Mutations in a nanobody designed against a bacterial cupin domain protein

The starting design is a 122-residue nanobody that sits against a bacterial cupin domain protein using CDR2, CDR3 and one face of its framework. All complex structures and effects on binding described here are computed, not measured.

Target sequence: MIIDFNQIEEVRIDGFKGGRGELLTRNFVDACNKIMYSILKPGASSGFHTHVCNSEIIYIVSGIATFHYDDHVETATAGQVHYCPMGHSHYMENDTTENLVYFAVVPEHH

Starting nanobody: QVQLVESGGGLVQAGGSLRLSCAASGRTDDIYALAWFRRAPGKEREFVAAIRDEKNKVYYTDSVKGRFTISRDHAKNTVSLQMNSLRPEDTAVYYCAAPIKLRVENDESVSWGQGTRVTVSA

In silico complex, binder last:
């Protein structure tokens, strides 16, 4: 099957997972995966959260992401992937003046 | 909305056993799994074990496989962690966790208990 994000309504979320600022996201969700195309606005962040029975894979399309991954800080730019395995915690922030555009998958571990 | 209460922590000698319990209350219909995490002194919180509602699938971190057993009572929304062959490195505060499916945003949050202390002496 092909997922076309242009056919999915964009949703605006303020303070995603307890973070700050604005996230714009287009989601396709089934029993196995949450598949997202998202824009994290300048100065925005997600909240710190833990993946208990899932994980998260974040591919950066454009912009610079700062990840707080467990007790470490790391950055990713276009073409790079941030991977948060099951049992780990993270949040993402956009400390820049440009949009952060990313593709993400949250696979469920059944 | 969901409260988690751990019990069963204590002091035990190496090689000993301990059984932790966690009771979930409140809006428990959106819980699809229950898990144990632990935090050792000076360290970050780490995953220990989880059990899913669907088919009772279980997960363990490598360091506890064969020693710890996670189980649950569906009717009471409780999860237990039987800890055998305990080692000093198992010394930690143990936390119960429940991922909760959110109706809004097709997302989830994690509810945490306050923790129960386990001390394993040499």
């Amino acid at each position: 099957m092909i997922i076309d994000f242009n056919q999915i309504e964009e949703v605006r979320i303020d303070g995603f997972k307890g973070g700050r600022g604005e996230l714009l996201t287009r989601n396709f969700v089934d029993a196995c995966n949450k598949i997202m195309y998202s824009i994290l606005k300048p100065g925005a962040s997600s909240g710190f959260h833990t993946h208990v029975c899932n994980s998260e894979i974040i591919y950066i399309v454009s912009g610079i992401a700062t990840f707080h991954y467990d007790d470490h800080v790391e950055t990713a730019t276009a073409g790079q992937v941030h991977y948060c395995p099951m049992g780990h915690s993270h949040y993402m922030e956009n400390d820049t003046t440009e949009n952060l555009v990313y593709f993400a998958v949250v696979p469920e571990h059944h | 909305q969901v409260q988690l209460v751990e019990s069963g922590g204590g002091l035990v000698q190496a090689g000993g056993s301990l059984r932790l319990s966690c009771a979930a209350s409140g809006r428990t219909d959106d819980i699809y799994a229950l898990a144990w995490f632990r935090r050792a002194p000076g360290k970050e919180r780490e995953f220990v074990a989880a059990i899913r509602d669907e088919k009772n699938k279980v997960y363990y971190t490598d360091s506890v496989k064969g020693r710890f057993t996670i189980s649950r009572d569906h009717a009471k929304n409780t999860v237990s962690l039987q800890m055998n062959s305990l080692r000093p490195e198992d010394t930690a505060v143990y936390y119960c966790a429940a991922p909760i499916k959110l109706r809004v945003e097709n997302d989830e949050s994690v509810s945490w208990g306050q923790g129960t202390r386990v001390t394993v002496s040499a």

Numbering is sequential along each chain, and residues belong to the nanobody unless labelled as target. Phe37, Phe47, Pro99, Val110 and Trp112 cover a patch formed by target Thr50, Val52, Met86 and Gly87. Arg52 and Tyr59 hold the target's C-terminal tail, while Asp107 pairs with target Lys17 and Lys34. This design is the first baseline.

The first variant is Tyr59→Thr + Glu108→Leu. Tyr59 rests on target Met86 and hydrogen-bonds to the backbone of target His109 and His110, while Glu108 hydrogen-bonds to target Asn54. Predicted binding is greatly reduced. No reliable complex emerges, possibly because threonine is too short to reach the tail and leucine's side chain cannot hydrogen-bond.

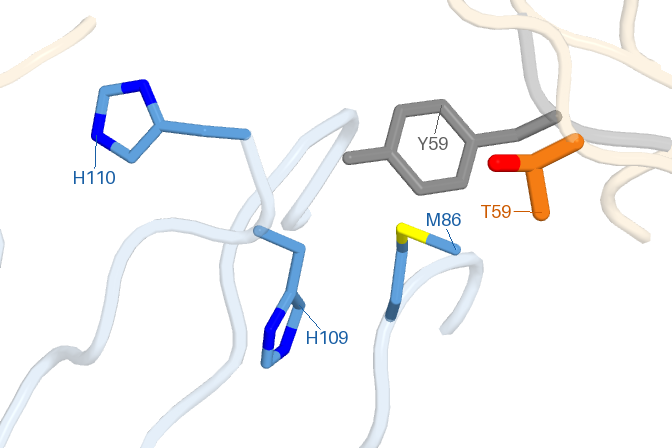
Tyr59→Thr beside target Met86, His109 and His110, with the old side chain gray, the new one orange and target residues blue. Throughout, dashed lines are the polar contacts of just the one model drawn; the text counts only contacts that most of the models share.

Val110→Asp changes a CDR3 residue lying against target Val52. The variant comes out far behind in the prediction. Its placement is uncertain, and burying a charge against a nonpolar side chain is the likely cost.

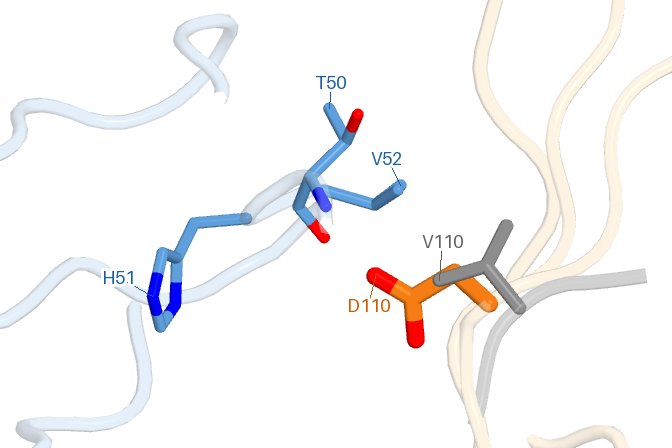
Val110→Asp with target Thr50, His51 and Val52.

Tyr59→Leu + Glu105→Leu + Glu108→Ala revisits the partners of the target's tail and Asn54, along with a glutamate touching target Ile13. Predicted binding falls sharply. The nanobody has no dependable position, perhaps again through lost hydrogen bonds, although the mutations' effects cannot be separated.

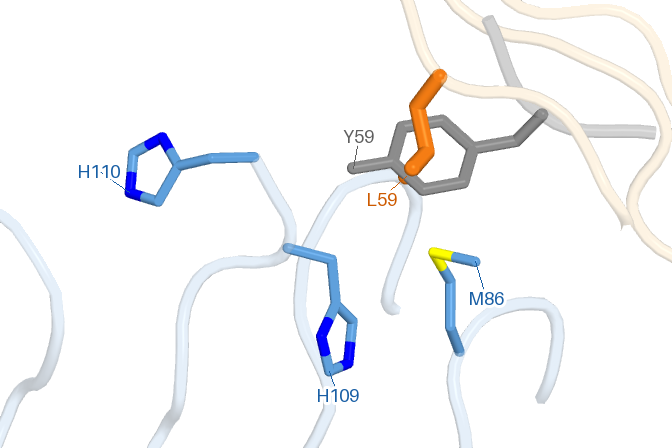
Tyr59→Leu with target Met86, His109 and His110.

Asn106→Gly alters a CDR3 residue that touches target Val29 and bonds through its backbone to target Lys34. Predicted binding is improved, and this becomes the baseline. Glycine only grazes those residues, Glu105 now meets target Val29, and Asp107 loses its salt bridge to target Lys17. These contacts do not readily explain the gain; glycine may let the loop relax.

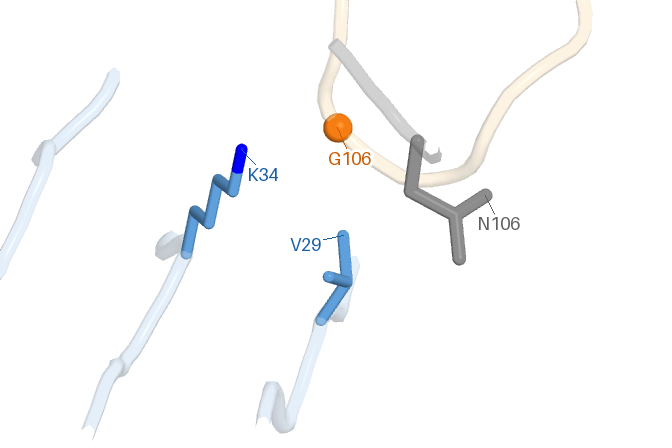
Asn106→Gly with target Val29 and Lys34.

In Ala50→Pro + Lys57→Gln + Pro99→Ile, the old alanine skims target Cys53 and Met86, the lysine skims target His110, and the proline rests on target Val52. The combination is predicted to diminish binding greatly. Ile99 adds contact with target Cys53, but Arg52 loses its hold on target Cys53 and His109. Proline at position 50 may distort the start of CDR2.

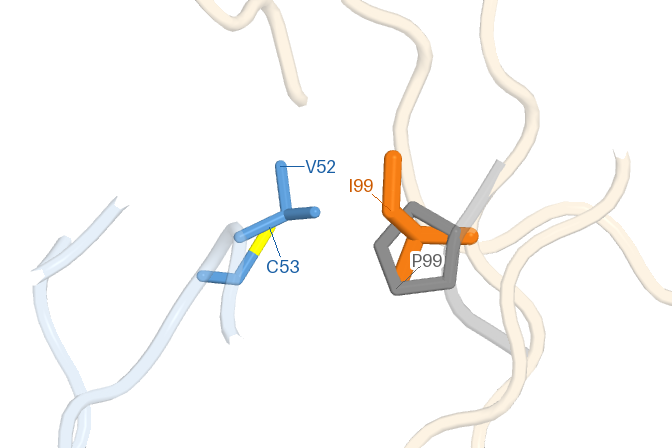
Pro99→Ile with target Val52 and Cys53.

Arg52→Gln replaces the CDR2 residue that forms a salt bridge with target Glu108 and touches target Cys53, His109 and His110. Predicted binding is reduced. Glutamine keeps the hydrogen bond to the target His109 backbone, but the salt bridge goes, as does the bond from Glu54 to target His110. The positive charge therefore seems to matter.

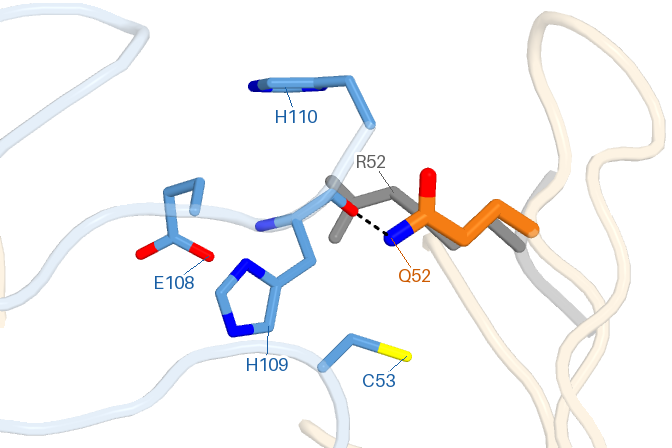
Arg52→Gln with target Cys53, Glu108, His109 and His110.

Tyr32→Gly + Tyr59→Trp + Lys101→Asn changes the tail-binding tyrosine and two residues in light contact with target Glu108. This variant comes out behind in the prediction. Gly32 and Asn101 make no lasting contact, and Trp59 lies on target Met86 and the tail without the backbone hydrogen bonds. An aromatic ring alone may not substitute for tyrosine.

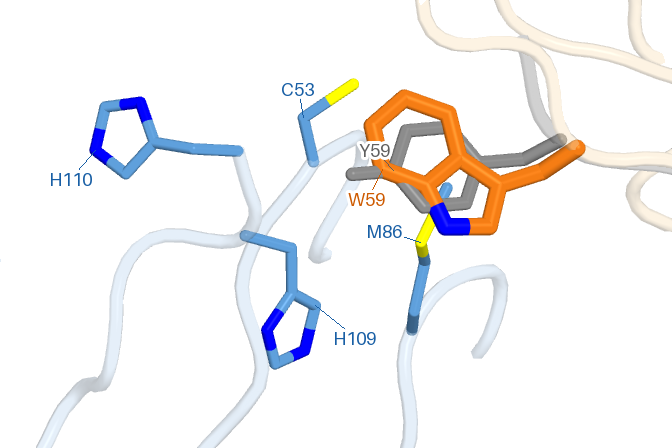
Tyr59→Trp with target Cys53, Met86, His109 and His110.

Glu108→Val removes a carboxylate that bonds to target Asn54 but sits near the like charge of target Glu108. The mutation is predicted to diminish binding. Valine scarcely reaches either residue, suggesting that the hydrogen bond is worth more than relief from repulsion.

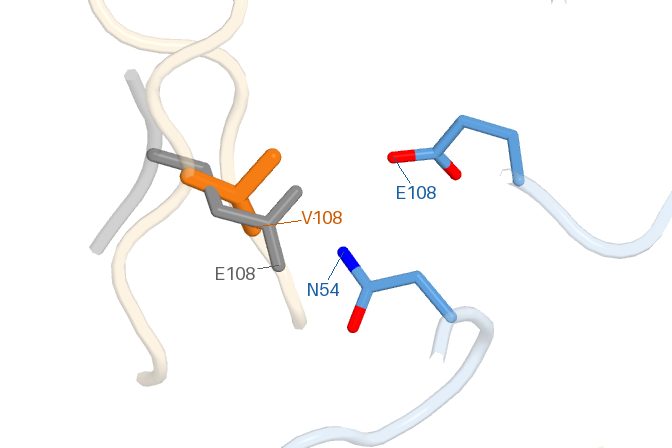
Nanobody Glu108→Val with target Asn54 and Glu108.

Tyr32→Lys + Ser109→Glu replaces a CDR1 tyrosine brushing target Cys53, Asn54 and Glu108, and a serine with no stable contact. Predicted binding is improved, and both mutations enter the baseline. Lys32 forms a salt bridge with target Glu108, Tyr59 gains contact with target Cys53, and Glu109 stays unengaged. The new charge pair is a plausible cause, though it is not tested alone.

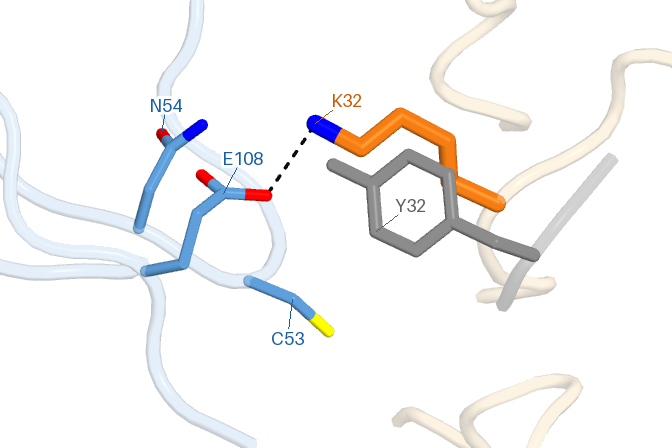
Tyr32→Lys with target Cys53, Asn54 and Glu108.

Pro99→Met + Arg103→Pro + Glu108→Asp falls within CDR3, where Pro99 touches target Val52, Arg103 has no regular partner and Glu108 bonds to target Asn54. The variant comes out ahead in the prediction and becomes the baseline. Met99 spans target Val52 and Cys53, and Asp108 keeps the hydrogen bond, although Arg52 loses one to the target Cys53 backbone. Fuller packing may help, as may loop stiffening by Pro103, which stays off the target.

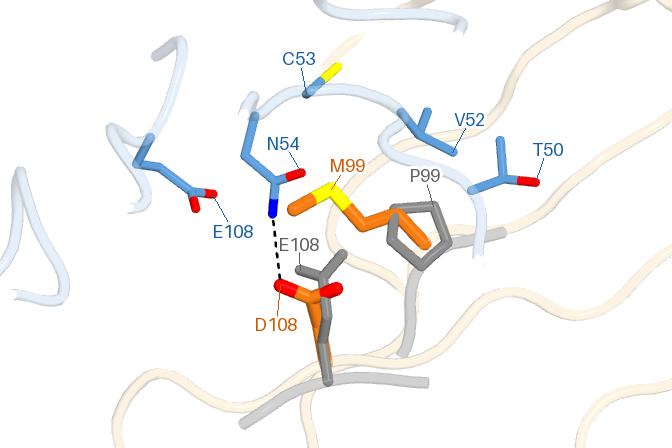
Nanobody Glu108→Asp and Pro99→Met with target Thr50, Val52, Cys53, Asn54 and Glu108.

Asp53→Trp + Lys57→Asn changes two CDR2 residues, the first without a stable contact and the second just reaching target His110. Predicted binding is essentially unchanged, so the baseline stands. Trp53 finds no partner, while Asn57 touches target His110 and bonds to its backbone. That bond may be too exposed to water to add much.

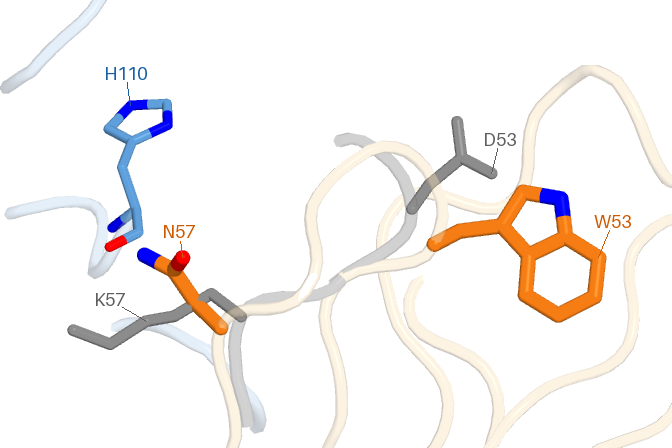
Lys57→Asn and Asp53→Trp with target His110.

Lys32→Gln + Asp107→Asn neutralizes the salt-bridge partners of target Glu108 and Lys34, respectively. Predicted binding is greatly reduced. Gln32 disengages and Asn107 retains only a hydrogen bond to target Lys34, implying that one or both charge pairs are important.

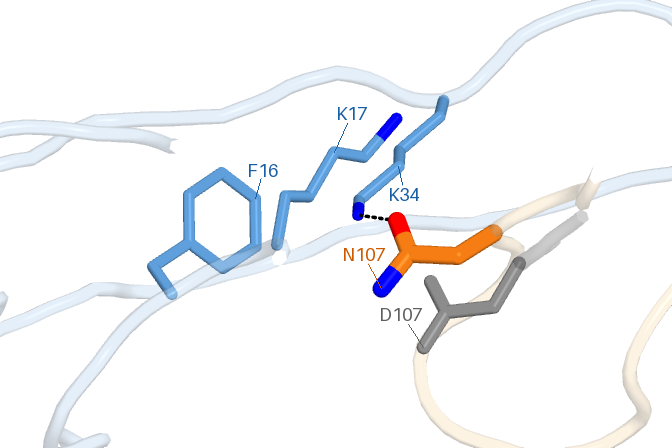
Asp107→Asn with target Phe16, Lys17 and Lys34.

Glu105→Tyr puts a ring where glutamate lies against target Val29. It comes out behind in the prediction. Tyrosine touches target Val29 and Asp30 and bonds to the backbone of target Ala31, so the contacts do not account for the decline.

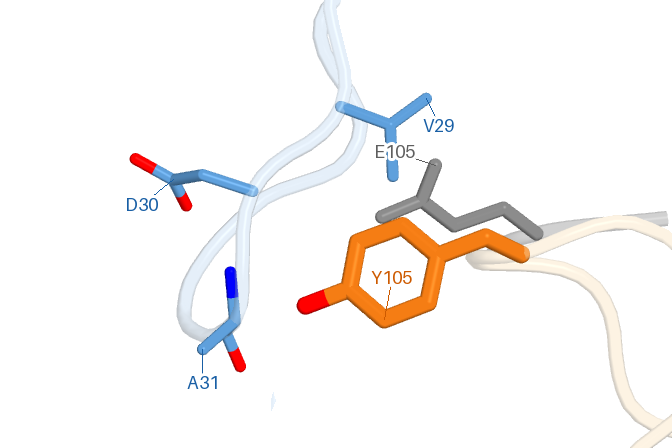
Glu105→Tyr with target Val29, Asp30 and Ala31.

Met99→Tyr + Val110→Thr alters two residues resting on target Val52, with Met99 also reaching target Cys53. The pair is predicted to diminish binding severely. No trustworthy arrangement is found; the ring may be too bulky, or the added hydroxyls may suit this nonpolar patch poorly.

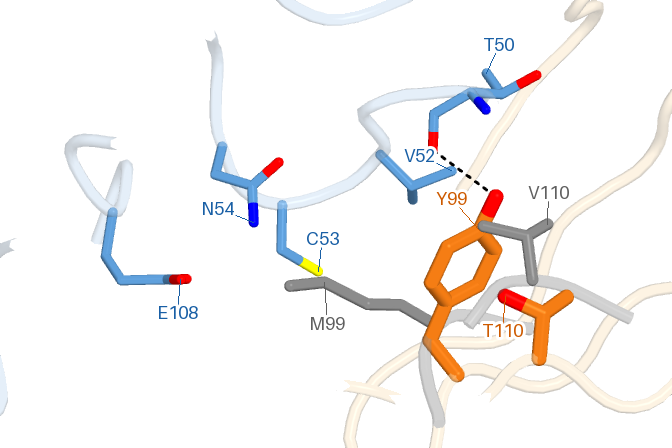
Met99→Tyr and Val110→Thr with target Thr50, Val52, Cys53, Asn54 and Glu108.

Ala33→Arg + Tyr59→Arg replaces two neighbors of target Cys53, of which the tyrosine also holds target Met86 and the tail. The variant falls far behind in the prediction. The complex is poorly defined, perhaps because long, charged side chains crowd the site or the tyrosine's hydrogen bonds are lost.

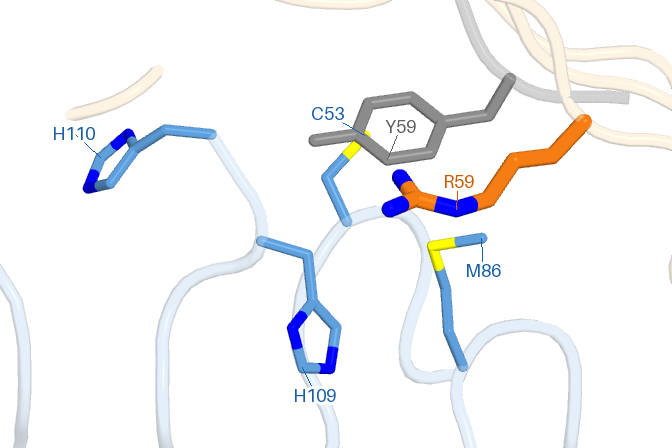
Tyr59→Arg with target Cys53, Met86, His109 and His110.

Arg52→His + Glu105→Lys + Asp108→Pro changes the partners of target Glu108, Val29 and Asn54, respectively. Predicted binding drops steeply. No clear binding geometry remains, plausibly because histidine cannot keep the salt bridge and proline removes a hydrogen bond while constraining CDR3.

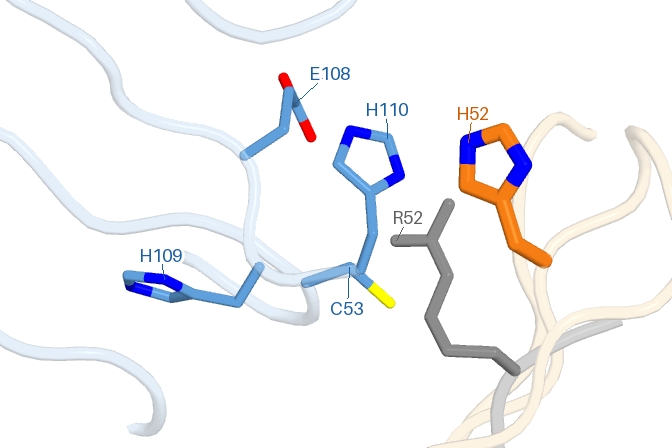
Arg52→His with target Cys53, Glu108, His109 and His110.

The best design carries Tyr32→Lys + Pro99→Met + Arg103→Pro + Asn106→Gly + Glu108→Asp + Ser109→Glu. Its predicted binding is greatly improved over the start, and its interface is modelled with confidence.

Final nanobody: QVQLVESGGGLVQAGGSLRLSCAASGRTDDIKALAWFRRAPGKEREFVAAIRDEKNKVYYTDSVKGRFTISRDHAKNTVSLQMNSLRPEDTAVYYCAAMIKLPVEGDDEVSWGQGTRVTVSA

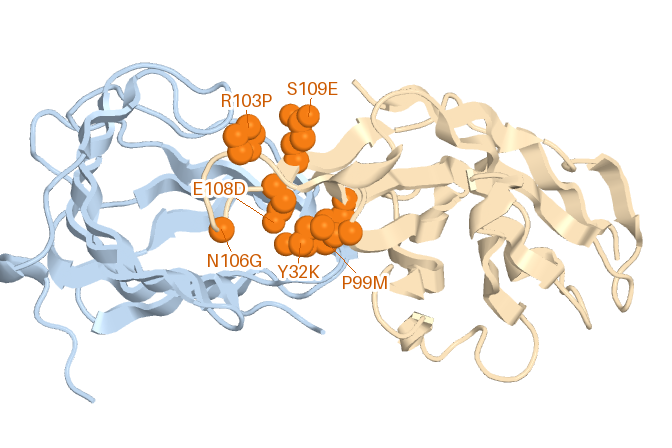
The final complex, with the target pale blue, the nanobody pale orange and side chains that differ from the start as orange spheres.

Against this target, the predictions favor nonpolar cover over target Thr50, Val52, Cys53 and Met86, supplied by Ala33, Phe37, Phe47, Met99, Val110 and Trp112. Around it they favor complementary charges, with Lys32 and Arg52 facing target Glu108 and Asp107 facing target Lys34. They also prefer tyrosine at 59 to bond with the tail's backbone, a carboxylate at 108 for target Asn54, and glycine at 106. Single mutations argue against aspartate at 110, glutamine at 52, valine at 108 and tyrosine at 105. Combined mutations argue, less specifically, against replacing Tyr59, neutralizing the salt bridges or putting proline at 50. Added contacts alone do not ensure better predicted binding.